A histidine on one strand of the target, with a threonine two positions along, formed a polar patch in a site otherwise rich in aromatic and basic side chains. The target was the RNA 2',3'-cyclic phosphodiesterase of Caldiarchaeum subterraneum, and the binder was a 67-residue miniprotein. All structures and binding effects described here came from computation, not measurement.

Target sequence: MVRAFYAVDIRDEQTVKNLLAIQNELLRAAGEGLKPVEPENLHITLLFLGELDDSQVSEAEKALQSIEAKPFEIGMNGVGYFPGGGRVNVIWVGVKEGADNLADVHNQLRKRLPRIRVEEQRFIPHLTICRVKYLRNRGPLLEAINRNSNTFFGRQLVTRIVLKKSVLTSSGPVYSDLAVKNL

Starting binder: MIEFLKREGDRLFIARYKGKLFIQEVVDGKLIQQVFDKNGKLLEEYIYEDFDLEHLFDYFKSFILEN

Each mutant was built on the baseline, the best design up to that point, and compared with it. Mutations were always in the binder.

## Mutant 1

Arginine in place of Glu54, with proline in place of Glu66, gave a large loss in predicted affinity. The binder's loop residue Glu54 had hydrogen-bonded to the target's His43, Thr45 and Tyr175, while helical Glu66 had formed a salt bridge with target Arg87. The mutant could not be placed reliably, and either change could have been responsible.

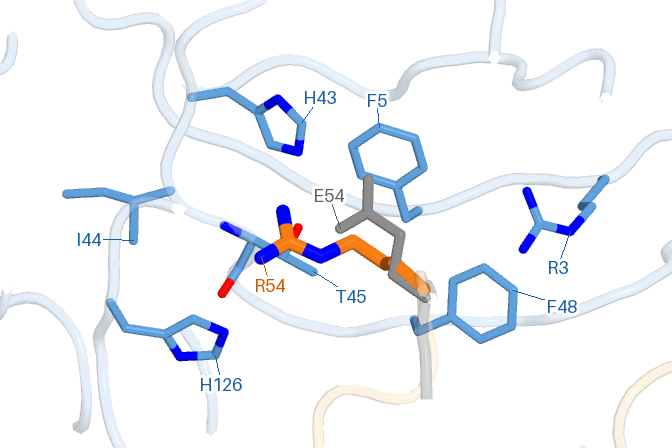
Arginine (orange) in place of Glu54 (gray), laid onto the earlier pose, with target Arg3, His43 and Thr45 (blue). The close-ups each come from a single predicted structure, whose polar contacts are dashed; the description keeps to bonds found in a majority of the models.

## Mutant 2

Compared with the baseline, the binder carrying proline in place of Asp52 showed lower predicted affinity. This loop aspartate had rested against target Phe82 and His126, hydrogen-bonding to the histidine. Proline cannot make that side-chain bond and restricts the backbone, which may explain why no dependable complex emerged.

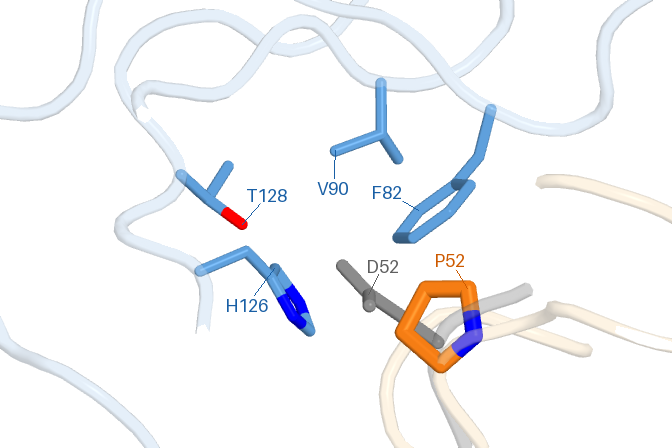
Proline in place of Asp52, with target Phe82 and His126.

## Mutant 3

With glutamine in place of Asp52, the binder was expected to bind much less tightly. Its position on the target was uncertain. Glutamine can hydrogen-bond but is longer and neutral, so the spot beside target Phe82 and His126 seemed to need aspartate's short reach, its charge, or both.

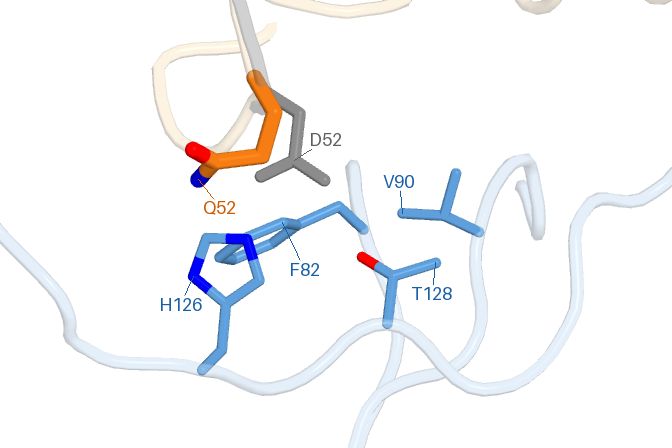
Glutamine in place of Asp52, laid onto the earlier pose, with target Phe82 and His126.

## Mutant 4

According to the model, asparagine in place of Asp50, alanine in place of Asp52 and glutamine in place of Glu54 likely diminished binding greatly. Binder Asp50 had formed a salt bridge with target Arg122. The mutations stripped the acids from a loop facing target arginines and histidines, and no credible binding mode remained. Their separate shares were unknown.

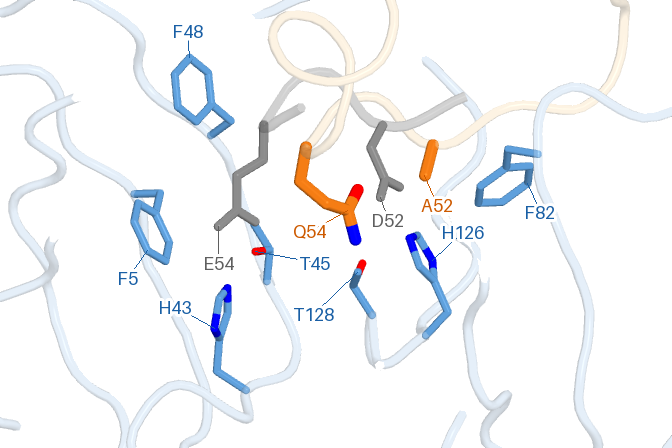
Glutamine in place of Glu54 and alanine in place of Asp52, with target His43, Thr45, Phe82 and His126.

## Mutant 5

Arginine in place of Glu54, alone, produced a large drop in predicted affinity. The complex was again unresolved, so this mutation sufficed without the proline of mutant 1. A carboxylate can accept hydrogen bonds from target His43, Thr45 and Tyr175, whereas arginine is a bulkier donor and would probably also bring positive charge near target Arg3.

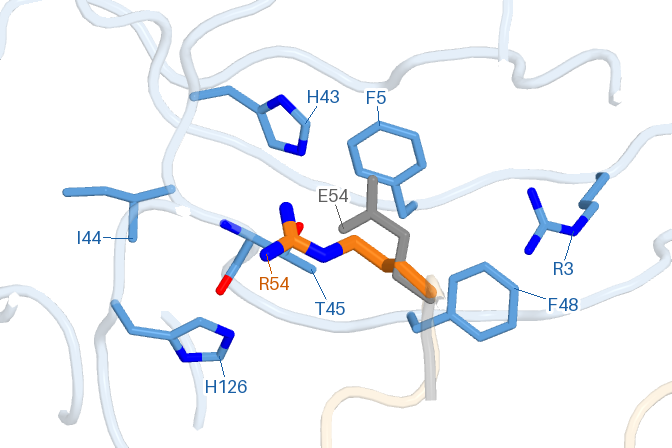
Arginine in place of Glu54, laid onto the earlier pose, with target Arg3, Phe5, His43 and Thr45.

## Mutant 6

Against the baseline, the binder with leucine in place of Gln33 showed a gain in predicted affinity. Neither side chain at this strand position touched the target consistently. Binder Arg7 was no longer close to the like charge of target Arg3, but binder Glu54 and Phe57 lost their packing on target Phe5 and Leu168, respectively. The contacts did not clearly explain the gain. Leu33 was carried forward.

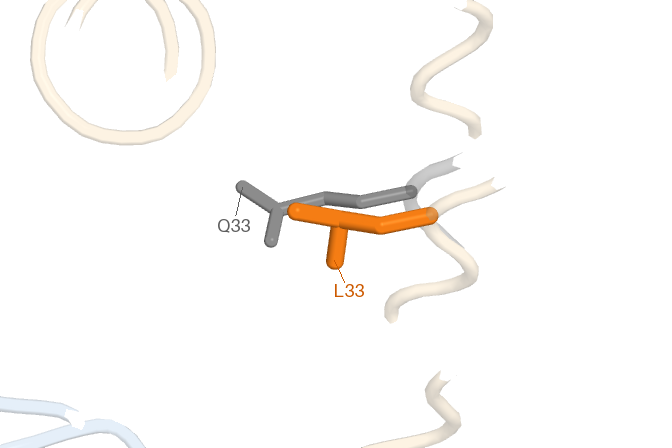
Leucine in place of Gln33, with no target residue near enough to draw.

## Mutant 7

With tyrosine in place of Arg11, asparagine in place of Asp28 and aspartate in place of Phe63, the binder was predicted to bind less tightly. The binder's strand residue Arg11 had formed a salt bridge with target Glu119, which tyrosine only grazed. Position 28 stayed peripheral. Binder Asp63 gained a salt bridge to target Arg87 and a hydrogen bond to Asn89, but binder Glu66 lost its own bridge to Arg87. The new polar contacts apparently did not repay the losses.

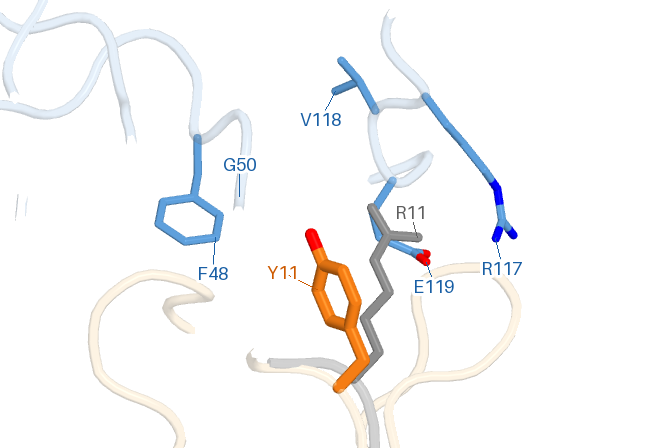
Tyrosine in place of Arg11, with target Phe48, Arg117 and Glu119.

## Mutant 8

The model suggested that asparagine in place of Arg11 and glutamine in place of Glu66 weakened binding sharply. Neutral amides replaced the binder's salt-bridge partners for target Glu119 and Arg87, and the mutant had no trustworthy placement. Losing both charge pairs was a plausible cause, though neither was tested alone.

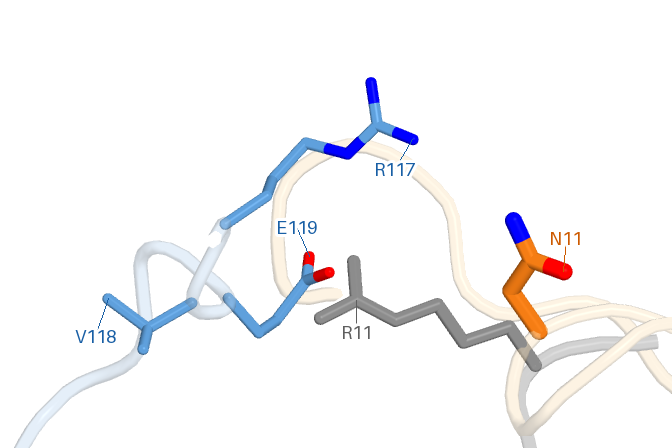
Asparagine in place of Arg11, laid onto the earlier pose, with target Arg117 and Glu119.

## Mutant 9

Glutamine in place of Tyr48, leucine in place of Asp52 and arginine in place of Asp58 brought a large loss in computed affinity. Binder Tyr48, on a strand, had lain against target Pro83 and Arg87, and helical Asp58 had paired with target Arg131. The new arginine may have been repelled there, but the complex was too uncertain to tell, and replacing Asp52 had already proved costly alone.

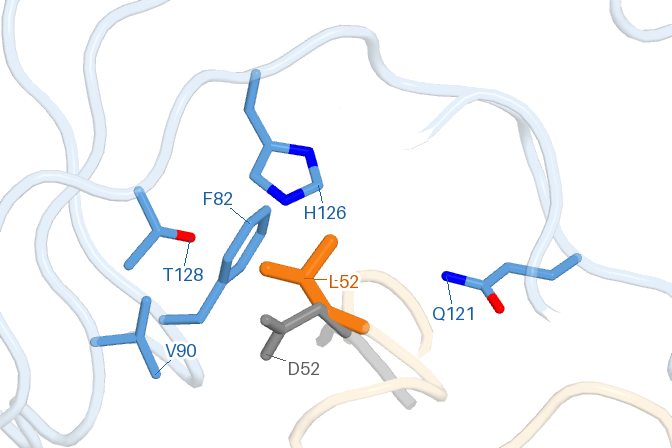
Leucine in place of Asp52, with target Phe82, Val90 and His126.

## Mutant 10

Relative to the baseline, the binder carrying lysine in place of Val27 and valine in place of Asp50 showed higher predicted affinity. Position 27 lost its faint touch on target Glu119. Asp50 had packed against target Phe82 and Ile124, whereas valine only brushed Gln121. Meanwhile binder Phe51 left Gln121 and gained contact with Phe82, and binder Leu31 and Leu33 reached target Pro83 and Arg87, respectively. This repacking may have outweighed the lost backbone hydrogen bonds to target Glu119 and Gln121. Both mutations were kept.

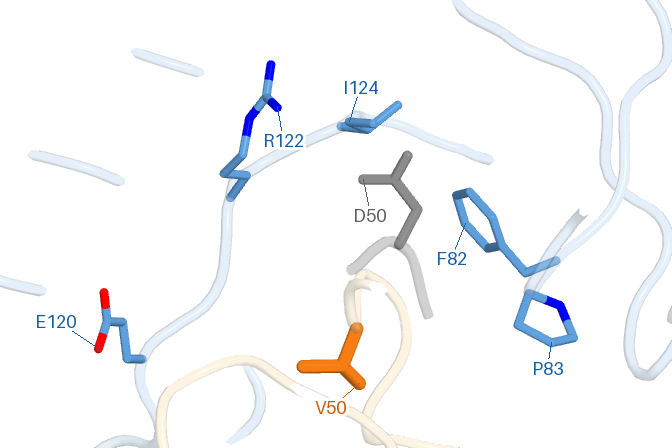
Valine in place of Asp50, with target Phe82, Arg122 and Ile124.

## Mutant 11

With lysine in place of Asp28, tyrosine in place of Phe51 and glutamine in place of Leu53, the binder was expected to bind less tightly. It shifted on the target, and its Lys28 made a backbone hydrogen bond to target Glu119. Where Phe51 had met target Phe82, Arg122 and Ile124, tyrosine lay against Phe82, Pro83, Asn89 and Val90. Position 53 kept target Phe48 but lost Glu119 and Gln121. No one mutation could be singled out.

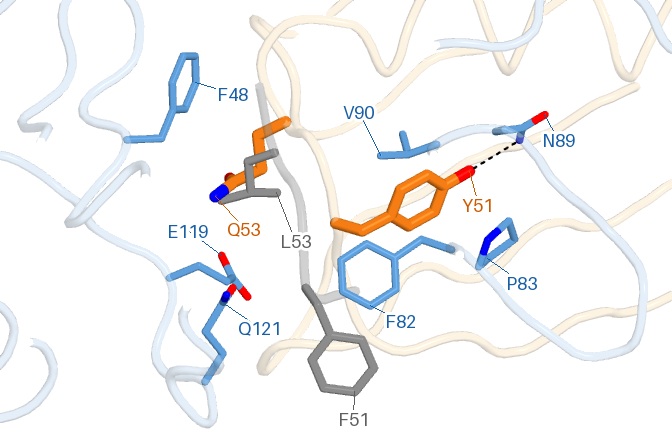
Tyrosine in place of Phe51 and glutamine in place of Leu53, with target Phe48, Phe82, Asn89 and Gln121.

## Mutant 12

Going by the model, glutamine in place of Leu53 likely diminished binding on its own. The loop leucine had packed against target Phe48, Glu119 and Gln121. Glutamine still met Phe48 and hydrogen-bonded to Gln121, but lost Glu119, while binder His55 lost target Thr128. Nonpolar packing seemed worth more here than a hydrogen bond, which may also partly explain mutant 11.

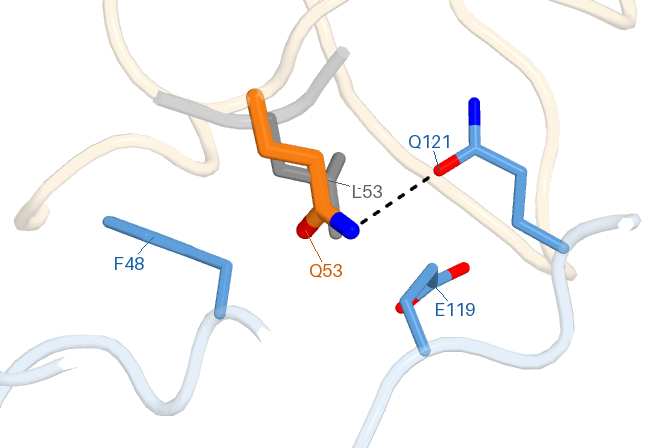
Glutamine in place of Leu53, with target Phe48, Glu119 and Gln121.

## Mutant 13

Alanine in place of Tyr46, tyrosine in place of Phe51 and valine in place of Lys61 gave a gain in predicted affinity. Binder Tyr51 this time kept the phenylalanine's contacts with target Phe82, Arg122 and Ile124. Tyr46 had only skimmed target Arg87, and neither Ala46 nor position 61 made steady contact. Binder Glu44 gained a salt bridge to Arg87, perhaps given room by the smaller alanine, although no mutation was isolated. All three entered the baseline.

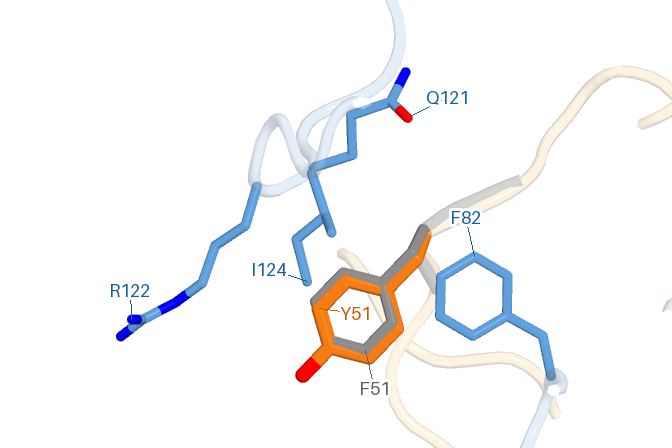
Tyrosine in place of Phe51, with target Phe82, Arg122 and Ile124.

## Mutant 14

Compared with the baseline, the binder with tyrosine in place of both His55 and Leu65 showed lower predicted affinity. Tyr55 met the same target residues as the loop histidine: Val90, Thr128 and Arg131. Helical Leu65 had packed on target Lys133, which tyrosine scarcely reached. Binder Ser62 lost its hydrogen bond to the Lys133 backbone, and binder Glu44 its bridge to target Arg87. The larger rings may have unsettled the fit.

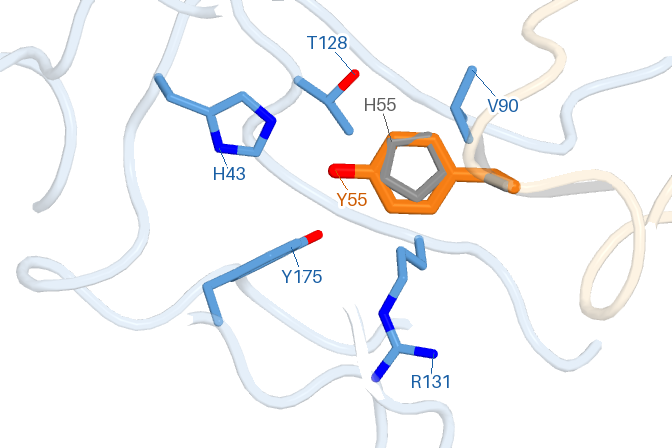
Tyrosine in place of His55, with target Val90, Thr128 and Arg131.

## Mutant 15

With tyrosine in place of Gly9 and serine in place of Tyr51, the binder was predicted to bind far less tightly. No convincing complex was obtained. Serine was probably too small to cover target Phe82, Arg122 and Ile124. Binder Gly9 had made no steady contact, but replacing a loop glycine can strain a fold, so it may have contributed.

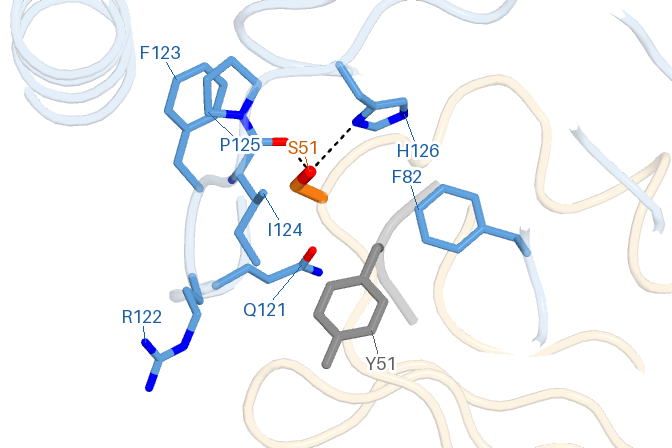
Serine in place of Tyr51, with target Phe82, Arg122 and Ile124.

## Mutant 16

In the model, glycine in place of Phe57 and tryptophan in place of Tyr59 greatly weakened binding. Binder Phe57 had only grazed target Leu168, and glycine lost that touch. Tyr59 had packed against target Pro83, Asn89 and Val90; tryptophan exchanged Val90 for Phe82. Binder Ser62 lost its bond to the target Lys133 backbone, and binder Arg11 came near the like charge of target Arg117. A helix loosened by glycine or an oversized ring could each have been the cause.

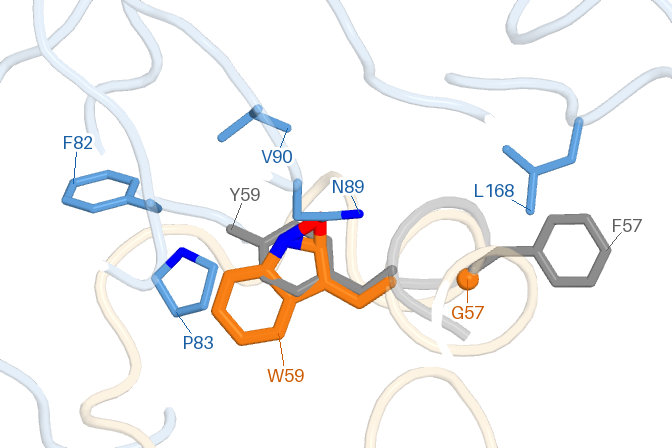
Tryptophan in place of Tyr59 and glycine in place of Phe57, with target Phe82, Pro83, Val90 and Leu168.

## What the predictions favored

Mutant 13 was the best design overall, with a confidently modelled interface and much higher predicted affinity than the start. It carried Lys27, Leu33, Ala46, Val50, Tyr51 and Val61.

Final binder: MIEFLKREGDRLFIARYKGKLFIQEVKDGKLILQVFDKNGKLLEEAIYEVYDLEHLFDYFVSFILEN

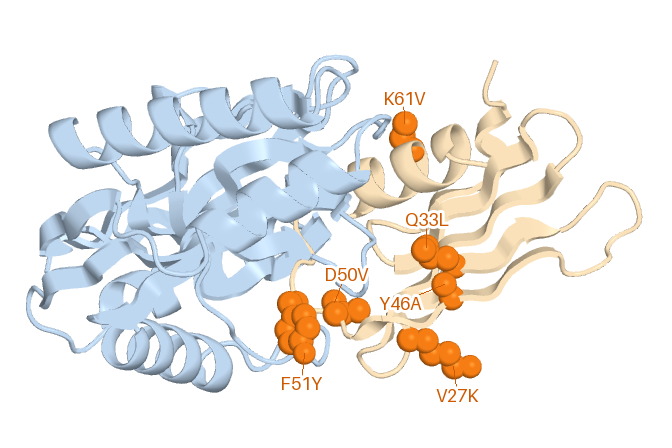
The final complex, with the target pale blue, the binder pale orange and side chains differing from the start as orange spheres.

The predictions favored keeping the binder loop from positions 51 to 55 closely matched to the target. Single mutations supported glutamate at 54 for target His43, Thr45 and Tyr175, aspartate at 52 beside Phe82, and nonpolar leucine at 53 against Phe48. Grouped mutations pointed less firmly to an aromatic ring at 51, over target Phe82, Arg122 and Ile124, and to retaining His55 and Tyr59 against target Val90.

Around this loop, the best model paired binder acids with target arginines: Asp10 with Arg3, Glu44 with Arg87 and Asp58 with Arg131. Binder Tyr48 covered target Pro83, while Ser62, Leu65 and Glu66 held target residues 133 to 135. The acid at binder position 50 was dispensable, and predicted gains came mostly with mutations at the interface's edge or beyond it.

The predictions argued most clearly against arginine at binder position 54, replacing Asp52, and glutamine at 53. More tentatively, they disfavored reversing the charge at 58, shrinking the ring at 51, and putting glycine or bulkier rings into the helix.